The starting design was an 80-residue minibinder that laid its second and third helices against a largely helical face of the target, an RNase III domain-containing protein from Polyporaceae. All structures and binding effects described here were computed, and none was measured in an experiment.

Target sequence: MRRHNGRLSFVGRRVLHSYLLMFIHSSPALRPDHDYERILERALNTYILGEYVAPKWEIGKVLKWRPMNVGNLSKPLGPEVEIPSPLMNLERDNARSIGLYKVHGTTVEAVVGGVFHQFGGSVAHRLFHTRVLPNLLLEGSHEGLHLAYHDHAREICDKMGGPQGPLLR

Starting design: MLLEEALEFIESARKVMEQFGSSPLIDAILETPLDLFMDVYARVKDDDSSDDGDGDDDETLLERVMEFFMMMREFIKARA

In silico complex, binder last:
Amino acid sequence: MRRHNGRLSFVGRRVLHSYLLMFIHSSPALRPDHDYERILERALNTYILGEYVAPKWEIGKVLKWRPMNVGNLSKPLGPEVEIPSPLMNLERDNARSIGLYKVHGTTVEAVVGGVFHQFGGSVAHRLFHTRVLPNLLLEGSHEGLHLAYHDHAREICDKMGGPQGPLLR
Amino acid sequence: MLLEEALEFIESARKVMEQFGSSPLIDAILETPLDLFMDVYARVKDDDSSDDGDGDDDETLLERVMEFFMMMREFIKARA
């Protein structure tokens, strides 16, 4: 059990890297002097995923859920009910802790790995463009996706159904 | 997954990289899923000597990664 879960975050990290590389390659904003390795590091840093993506996914609710069936959801993971989002509140006050963001970021990676494993690359690709990348468009910050790529990221997200669209298509 | 199938995939993937590898970014696009396949396969091979019991899930993951590499290849071809 533990060995398999550790592999899910490893898989998810590699899948995310692959999709971002494809995105950079296909982007009209790409220039010869752009350092794609640095773009990857800044955008897909596990701590950045924990700070900016995990709260939007209400990771505390997901971690308490029994198995997800992403294909049955017409919206991002549906709440069972009244599960508070302590993750979001804690992160705003004291959540600059490297350890907390690392745990939550690793969880984001594991969810991506799980979706890739269970539903395949097409669903994981839609997850990346509609649920991961839009949360990394941090204007006015040196964190997240390089600013030159933001318009293209929004365009692809819209074409894939938007942040509220279905993942199975 | 049979060892023969894995070796055939690895050899085929390396030929694709030789054929289409023309820049560091394109190399990275193709290498990332190939490296993932080899890492997953190595871990599956180690698990054969243990009582993990997730053999079917591991084989499915290997197939997913092979399909993923083929997707990268087609993506590169379409933009060449």

The binder's second helix ran from target Tyr36, past Leu21, Met22 and His25, to Phe10 and Arg14. Its third helix stretched from target Phe116 and His117, across Ser18 and Tyr19, to Ser26. Each design below was made from, and compared with, the parent sequence, meaning the best one found up to that point.

## Design 1: positions 36, 47 and 74

Changing leucine 36 to asparagine, aspartate 47 to glycine and glutamate 74 to asparagine brought a large predicted loss in complex formation. No reliable binding arrangement emerged. Only Leu36 had made steady contact, resting on target Phe10, Val11 and Arg14, and a polar amide would suit that greasy patch poorly. Glycine could also have weakened the second helix, so the cause remained open.

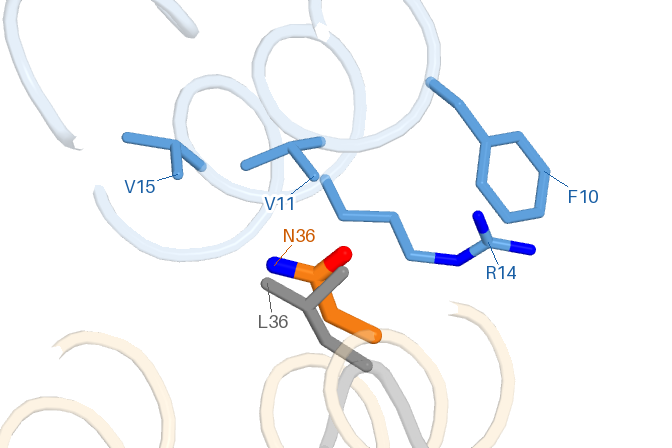
Leucine 36 to asparagine beside target Phe10, Val11, Arg14 and Val15, with the old side chain gray, the new one orange and target residues blue, as in all close-ups. Only one of the repeated predictions is pictured each time, with dashes for its possible hydrogen bonds; the description keeps to bonds found in a majority of the models.

## Design 2: position 64

Binding-wise, the arginine 64 to aspartate variant was predicted to be impaired. In the third helix, Arg64 had lain along target Phe116, His117, Phe119 and Gly120 and hydrogen-bonded to the backbone of His117 and Gln118. Asp64 retained only Phe116. Aspartate is short and cannot donate hydrogen bonds to backbone carbonyls, which probably explained the loss.

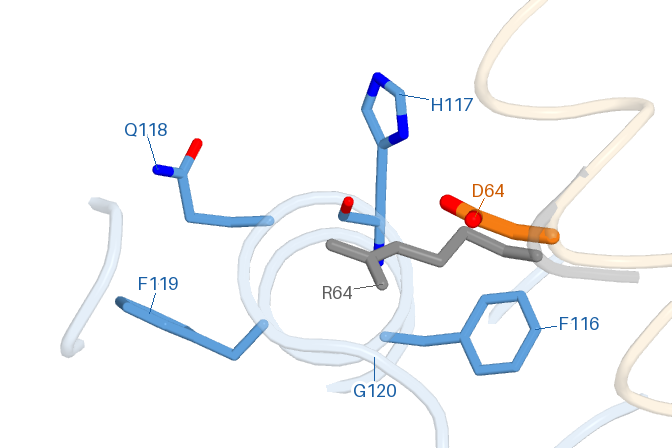
Arginine 64 to aspartate, with target residues Phe116 through Gly120.

## Design 3: positions 61, 65 and 75

The binder bearing leucine 61 to glutamate, valine 65 to alanine and phenylalanine 75 to aspartate was expected to stick far worse than the parent sequence. The model could not place it with confidence. Leu61 had covered target Val11, Phe116 and His117, Val65 had met Phe116, and Phe75 had rested on Met22, His25 and Ser26. Trading these hydrophobic side chains for acids and a methyl group likely stripped the third helix of much of its grip.

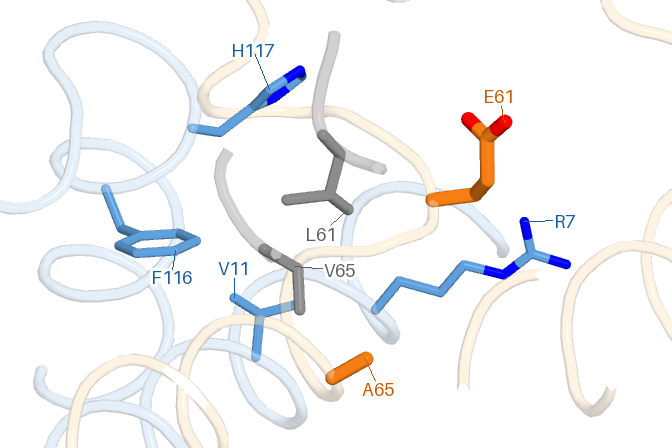
Leucine 61 to glutamate and valine 65 to alanine, overlaid on the parent's pose near target Arg7, Val11, Phe116 and His117.

## Design 4: position 29

Judged against the parent sequence, the isoleucine 29 to valine variant had a looser modelled hold. From the second helix, Ile29 had reached target Leu21, Met22 and His25, whereas Val29 reached only Leu21. Valine is just one carbon smaller, so this spot seemed to need isoleucine's full length.

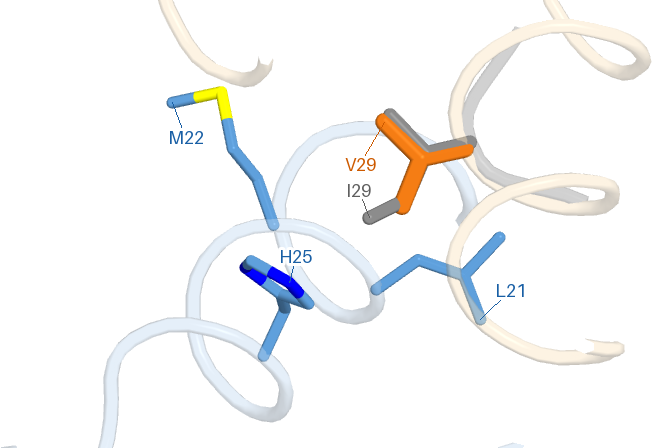
Isoleucine 29 to valine, facing target Leu21, Met22 and His25.

## Design 5: positions 24, 39 and 64

Predicted affinity went down sharply with proline 24 to lysine, aspartate 39 to serine and arginine 64 to valine. No dependable complex was obtained. Pro24 had sat on target Tyr36, and Asp39 had touched Phe10 and formed a salt bridge with Arg14. Serine lacks the charge for that bridge, and valine cannot make Arg64's side-chain hydrogen bonds, so several losses may have added up.

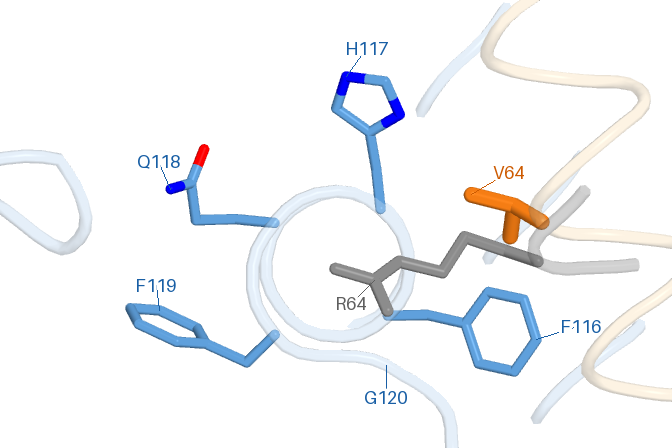
Arginine 64 to valine, next to target Phe116 through Gly120.

## Design 6: positions 32, 54 and 71

For threonine 32 to glutamine, aspartate 54 to tyrosine and methionine 71 to tyrosine, the computed consequence was a loss in binding. Thr32 and Asp54 had only grazed the target. Gln32 now hydrogen-bonded to target Arg14 and lay against Ser18 and Leu21, while Tyr54 reached His4. Tyr71 exchanged methionine's contact with target Gly121 for packing on Met22 and a hydrogen bond to His125.

These gains did not explain the result. Binder Ala28 lost target Leu21 and binder Arg64 lost Phe119, so the larger side chains may have disturbed the fit elsewhere.

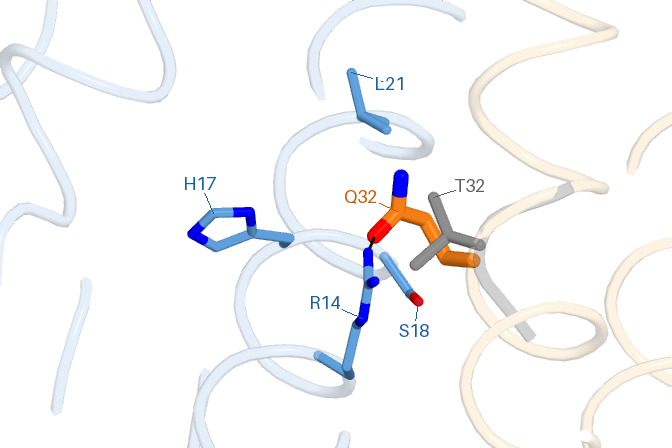
Threonine 32 to glutamine, among target Arg14, His17, Ser18 and Leu21.

## Design 7: positions 28, 32 and 64

The variant combining alanine 28 to aspartate, threonine 32 to serine and arginine 64 to isoleucine was severely impaired in predicted binding. Its placement on the target was uncertain. Ala28 had nestled against target Leu21 and Tyr36, where a carboxylate would be costly to bury, while Thr32 had been marginal. Isoleucine also removed Arg64's hydrogen-bonding group, so no single substitution could be blamed.

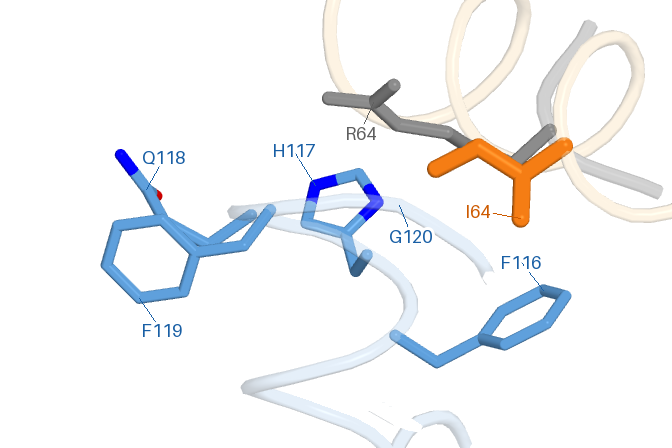
Arginine 64 to isoleucine, alongside target Phe116 through Gly120.

## Design 8: positions 28, 36 and 43

With alanine 28 to phenylalanine, leucine 36 to asparagine and arginine 43 to glutamine, the binder was predicted to stick much worse than the parent sequence. It found no convincing position. Arg43 had sat against the like-charged target Arg7, so glutamine might have eased a repulsion. Any relief was apparently outweighed by the added bulk facing target Leu21 and Tyr36, the polar group facing Phe10 and Val11, or both.

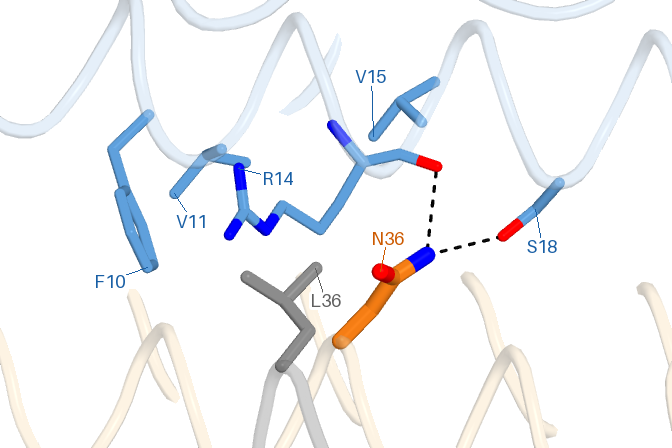
Leucine 36 to asparagine, with target Phe10, Val11, Arg14, Val15 and Ser18.

## Design 9: position 64

The arginine 64 to serine variant had a looser predicted hold than the parent sequence. Like aspartate, serine kept only target Phe116 and gave up the hydrogen bonds to the backbone of His117 and Gln118. Since a neutral residue also fell short, the earlier loss was probably more about missing arginine's reach and hydrogen bonding than about adding negative charge.

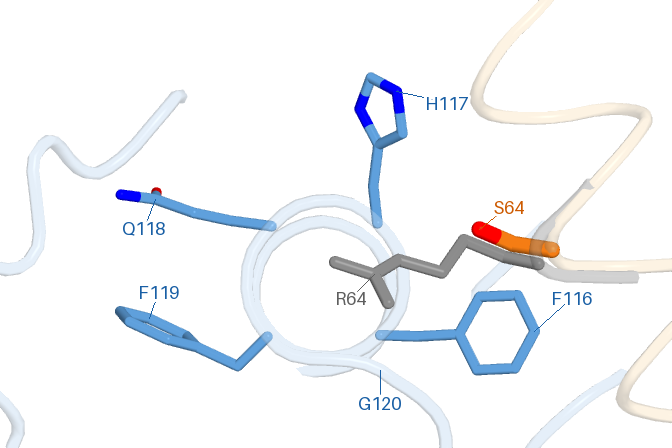
Arginine 64 to serine, shown with target Phe116 through Gly120.

## Design 10: position 75

Predicted affinity went down for phenylalanine 75 to threonine. Near the end of the third helix, the ring had spanned target Met22, His25 and Ser26, but Thr75 touched only Met22. A small, branched side chain seemed unable to cover so broad a surface.

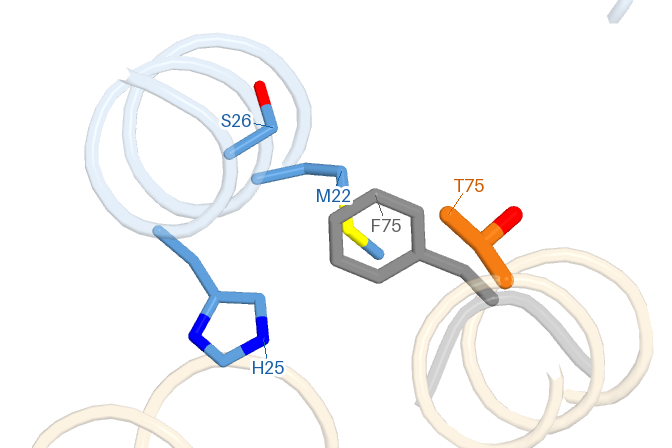
Phenylalanine 75 to threonine, opposite target Met22, His25 and Ser26.

## Design 11: position 68

Changing phenylalanine 68 to leucine brought a large predicted gain in complex formation. Midway along the third helix, Phe68 had contacted target Val15, Ser18, Tyr19 and Phe116. Leu68 kept all but Val15 and added nothing, so the contacts alone did not account for the gain. One possibility was that the rigid ring had been too bulky and leucine let the helix settle more comfortably. This design became the parent sequence.

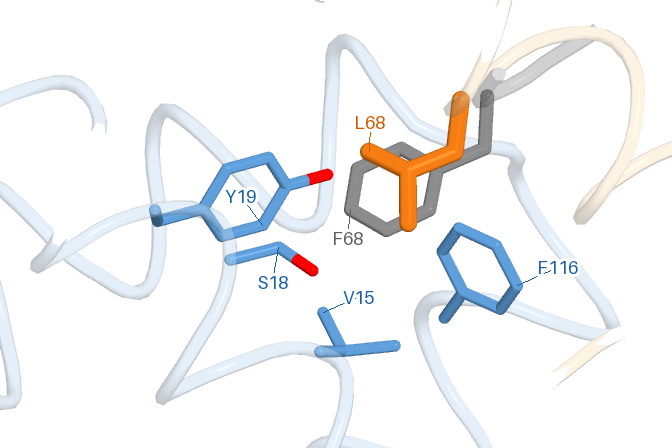
Phenylalanine 68 to leucine, amid target Val15, Ser18, Tyr19 and Phe116.

## Design 12: position 58

Binding-wise, the aspartate 58 to alanine variant was essentially unchanged in the prediction. In the new parent sequence, Asp58 formed a salt bridge with target Arg7, while Ala58 made no lasting contact. Salt bridges at an interface's edge compete with water and often contribute little, as seemed true here. The substitution was not kept.

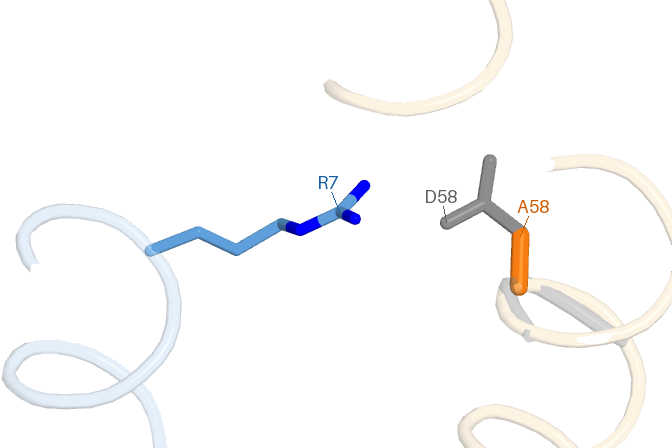
Aspartate 58 to alanine, with target Arg7.

## Design 13: positions 32, 35 and 39

The binder bearing threonine 32 to valine, aspartate 35 to proline and aspartate 39 to glutamate was expected to bind far worse than the parent sequence. No trustworthy pose resulted. Thr32 had rested on target Ser18, Asp35 had brushed Arg14, and Asp39 had paired with Arg14 beside Phe10. Proline, which interrupts backbone hydrogen bonding within a helix, was the likeliest culprit, though it was not tested alone.

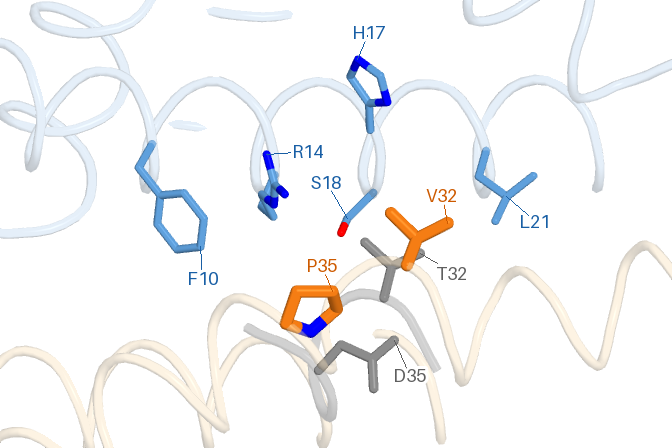
Threonine 32 to valine and aspartate 35 to proline, near target Phe10, Arg14, His17, Ser18 and Leu21.

## Design 14: position 28

Compared with the parent sequence, the alanine 28 to phenylalanine variant had a much looser computed hold. Phe28 kept alanine's contacts with target Leu21 and Tyr36 and also reached Glu37. Despite touching more, the ring probably crowded a spot where the second helix needed to approach closely. It may also have contributed to the loss in design 8.

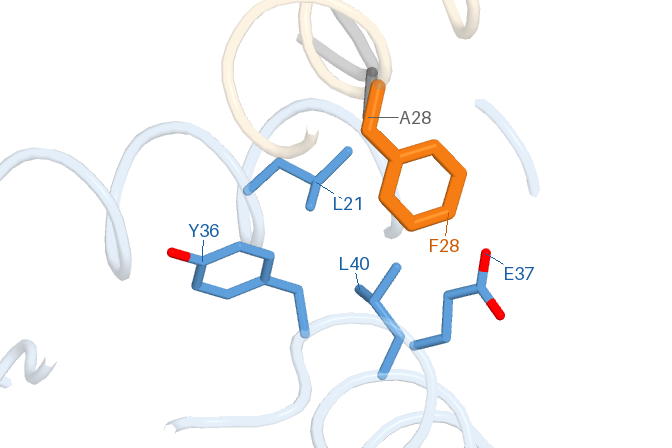
Alanine 28 to phenylalanine, against target Leu21, Tyr36, Glu37 and Leu40.

## Design 15: positions 24, 65 and 68

Predicted affinity went down with proline 24 to glutamate, valine 65 to isoleucine and leucine 68 to methionine. Glu24 preserved the backbone hydrogen bond to target Tyr36 but lost proline's packing against it. Ile65 still met Phe116, and Met68 touched the same target residues as leucine. The Tyr36 packing was the visible casualty, although a subtler misfit at 65 or 68 could not be excluded.

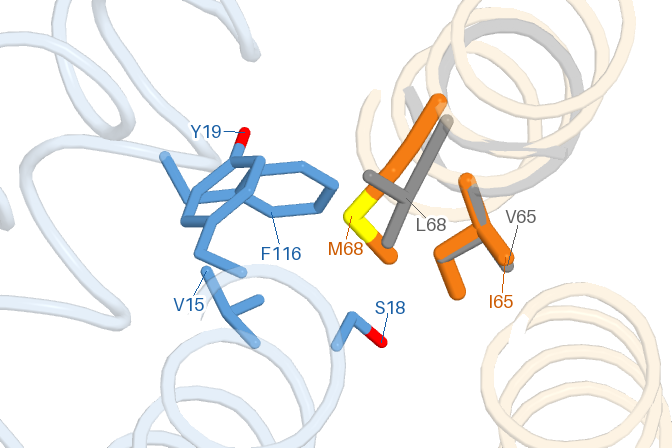
Leucine 68 to methionine and valine 65 to isoleucine, with target Val15, Ser18, Tyr19 and Phe116.

## Design 16: position 60

Threonine 60 to leucine made no real difference to predicted complex formation. Both side chains leaned on target His117 from the third helix, and the extra hydrophobic bulk apparently found nothing more to cover. The parent sequence kept Thr60.

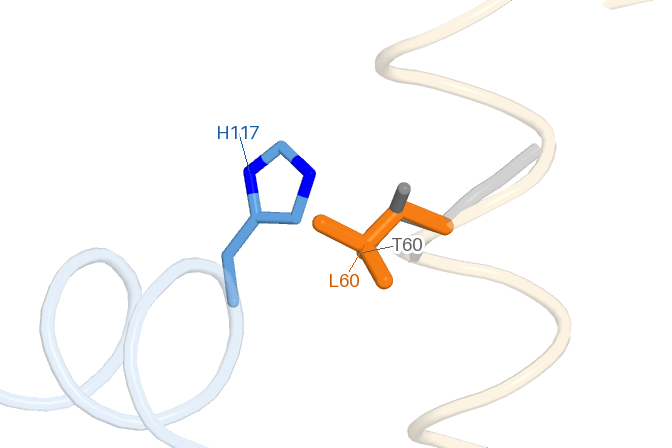
Threonine 60 to leucine, beside target His117.

## Design 17: positions 57, 67 and 75

The variant with aspartate 57 to glutamate, glutamate 67 to aspartate and phenylalanine 75 to tyrosine was improved in predicted binding. Glu57 retained aspartate's packing and backbone hydrogen bond with target His117, and position 67 still had no steady contact. Tyr75 kept the ring on target Met22, His25 and Ser26 while adding hydrogen bonds to His25 and the backbone of Ser26. Binder Met72 also picked up target Tyr19.

The new hydroxyl was a plausible source of the gain, but no variant isolated it. All three substitutions passed into the parent sequence.

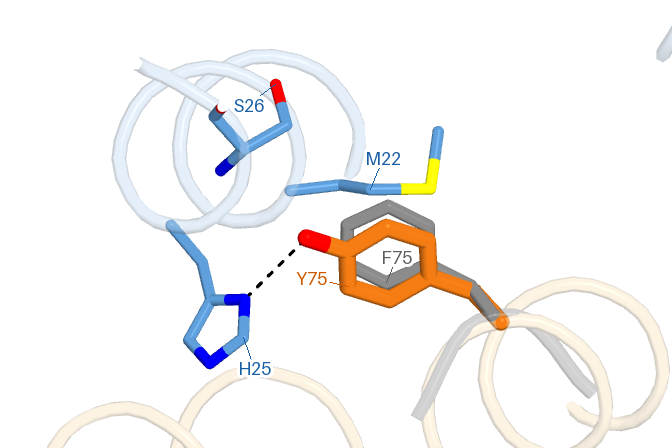
Phenylalanine 75 to tyrosine, with target Met22, His25 and Ser26.

## Design 18: position 23

The binder bearing serine 23 to asparagine was predicted to stick about as well as the parent sequence. Neither residue engaged the target steadily from this loop before the second helix. A distant salt bridge between binder Asp47 and target Arg3 disappeared at no evident cost. The substitution was not kept.

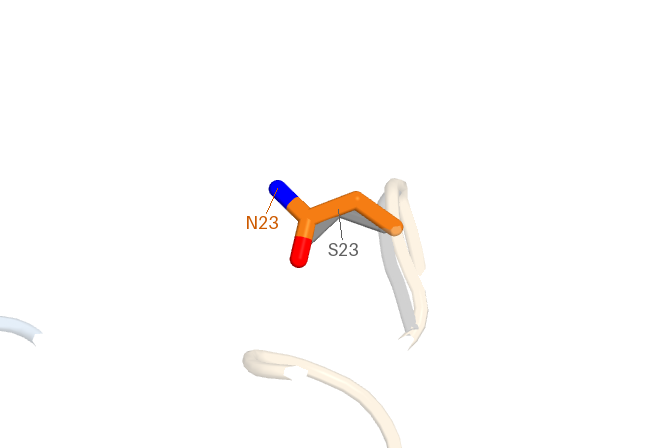
Serine 23 to asparagine, with no target residue near enough to draw.

## What the predictions favored

The best overall was design 17, which carried Glu57, Asp67, Leu68 and Tyr75. Its interface was modelled with confidence, and it was predicted to bind far better than the starting design.

Final sequence: MLLEEALEFIESARKVMEQFGSSPLIDAILETPLDLFMDVYARVKDDDSSDDGDGDEDETLLERVMDLFMMMREYIKARA

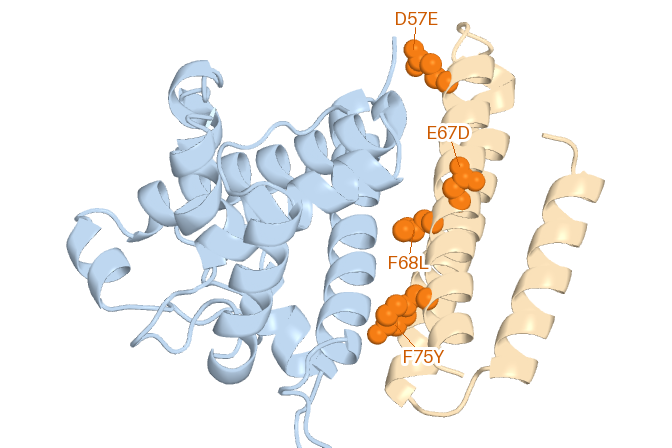
The final complex, with the target pale blue, the binder pale orange and side chains that differ from the start as orange spheres.

On the binder's second helix, the predictions favored a small alanine at 28 against target Leu21 and Tyr36, and isoleucine at 29 reaching Met22 and His25. On the third, they favored arginine at 64 for the backbone of target His117 and Gln118, leucine over phenylalanine at 68 beside Tyr19 and Phe116, and an aromatic ring at 75, possibly best as tyrosine, across Met22, His25 and Ser26.

Binder Pro24, Leu36, Leu61, Val65 and the Asp39 salt bridge to target Arg14 also looked worth keeping, though they were only changed in combinations. Positions 23, 58 and 60 tolerated the substitutions tried.

The predictions argued against bulk at 28 and shorter side chains at 29, 64 or 75, and more tentatively against polar groups on the hydrophobic face or proline within the second helix. Overall, they favored side chains sized to their sites over those that simply touched more of the target.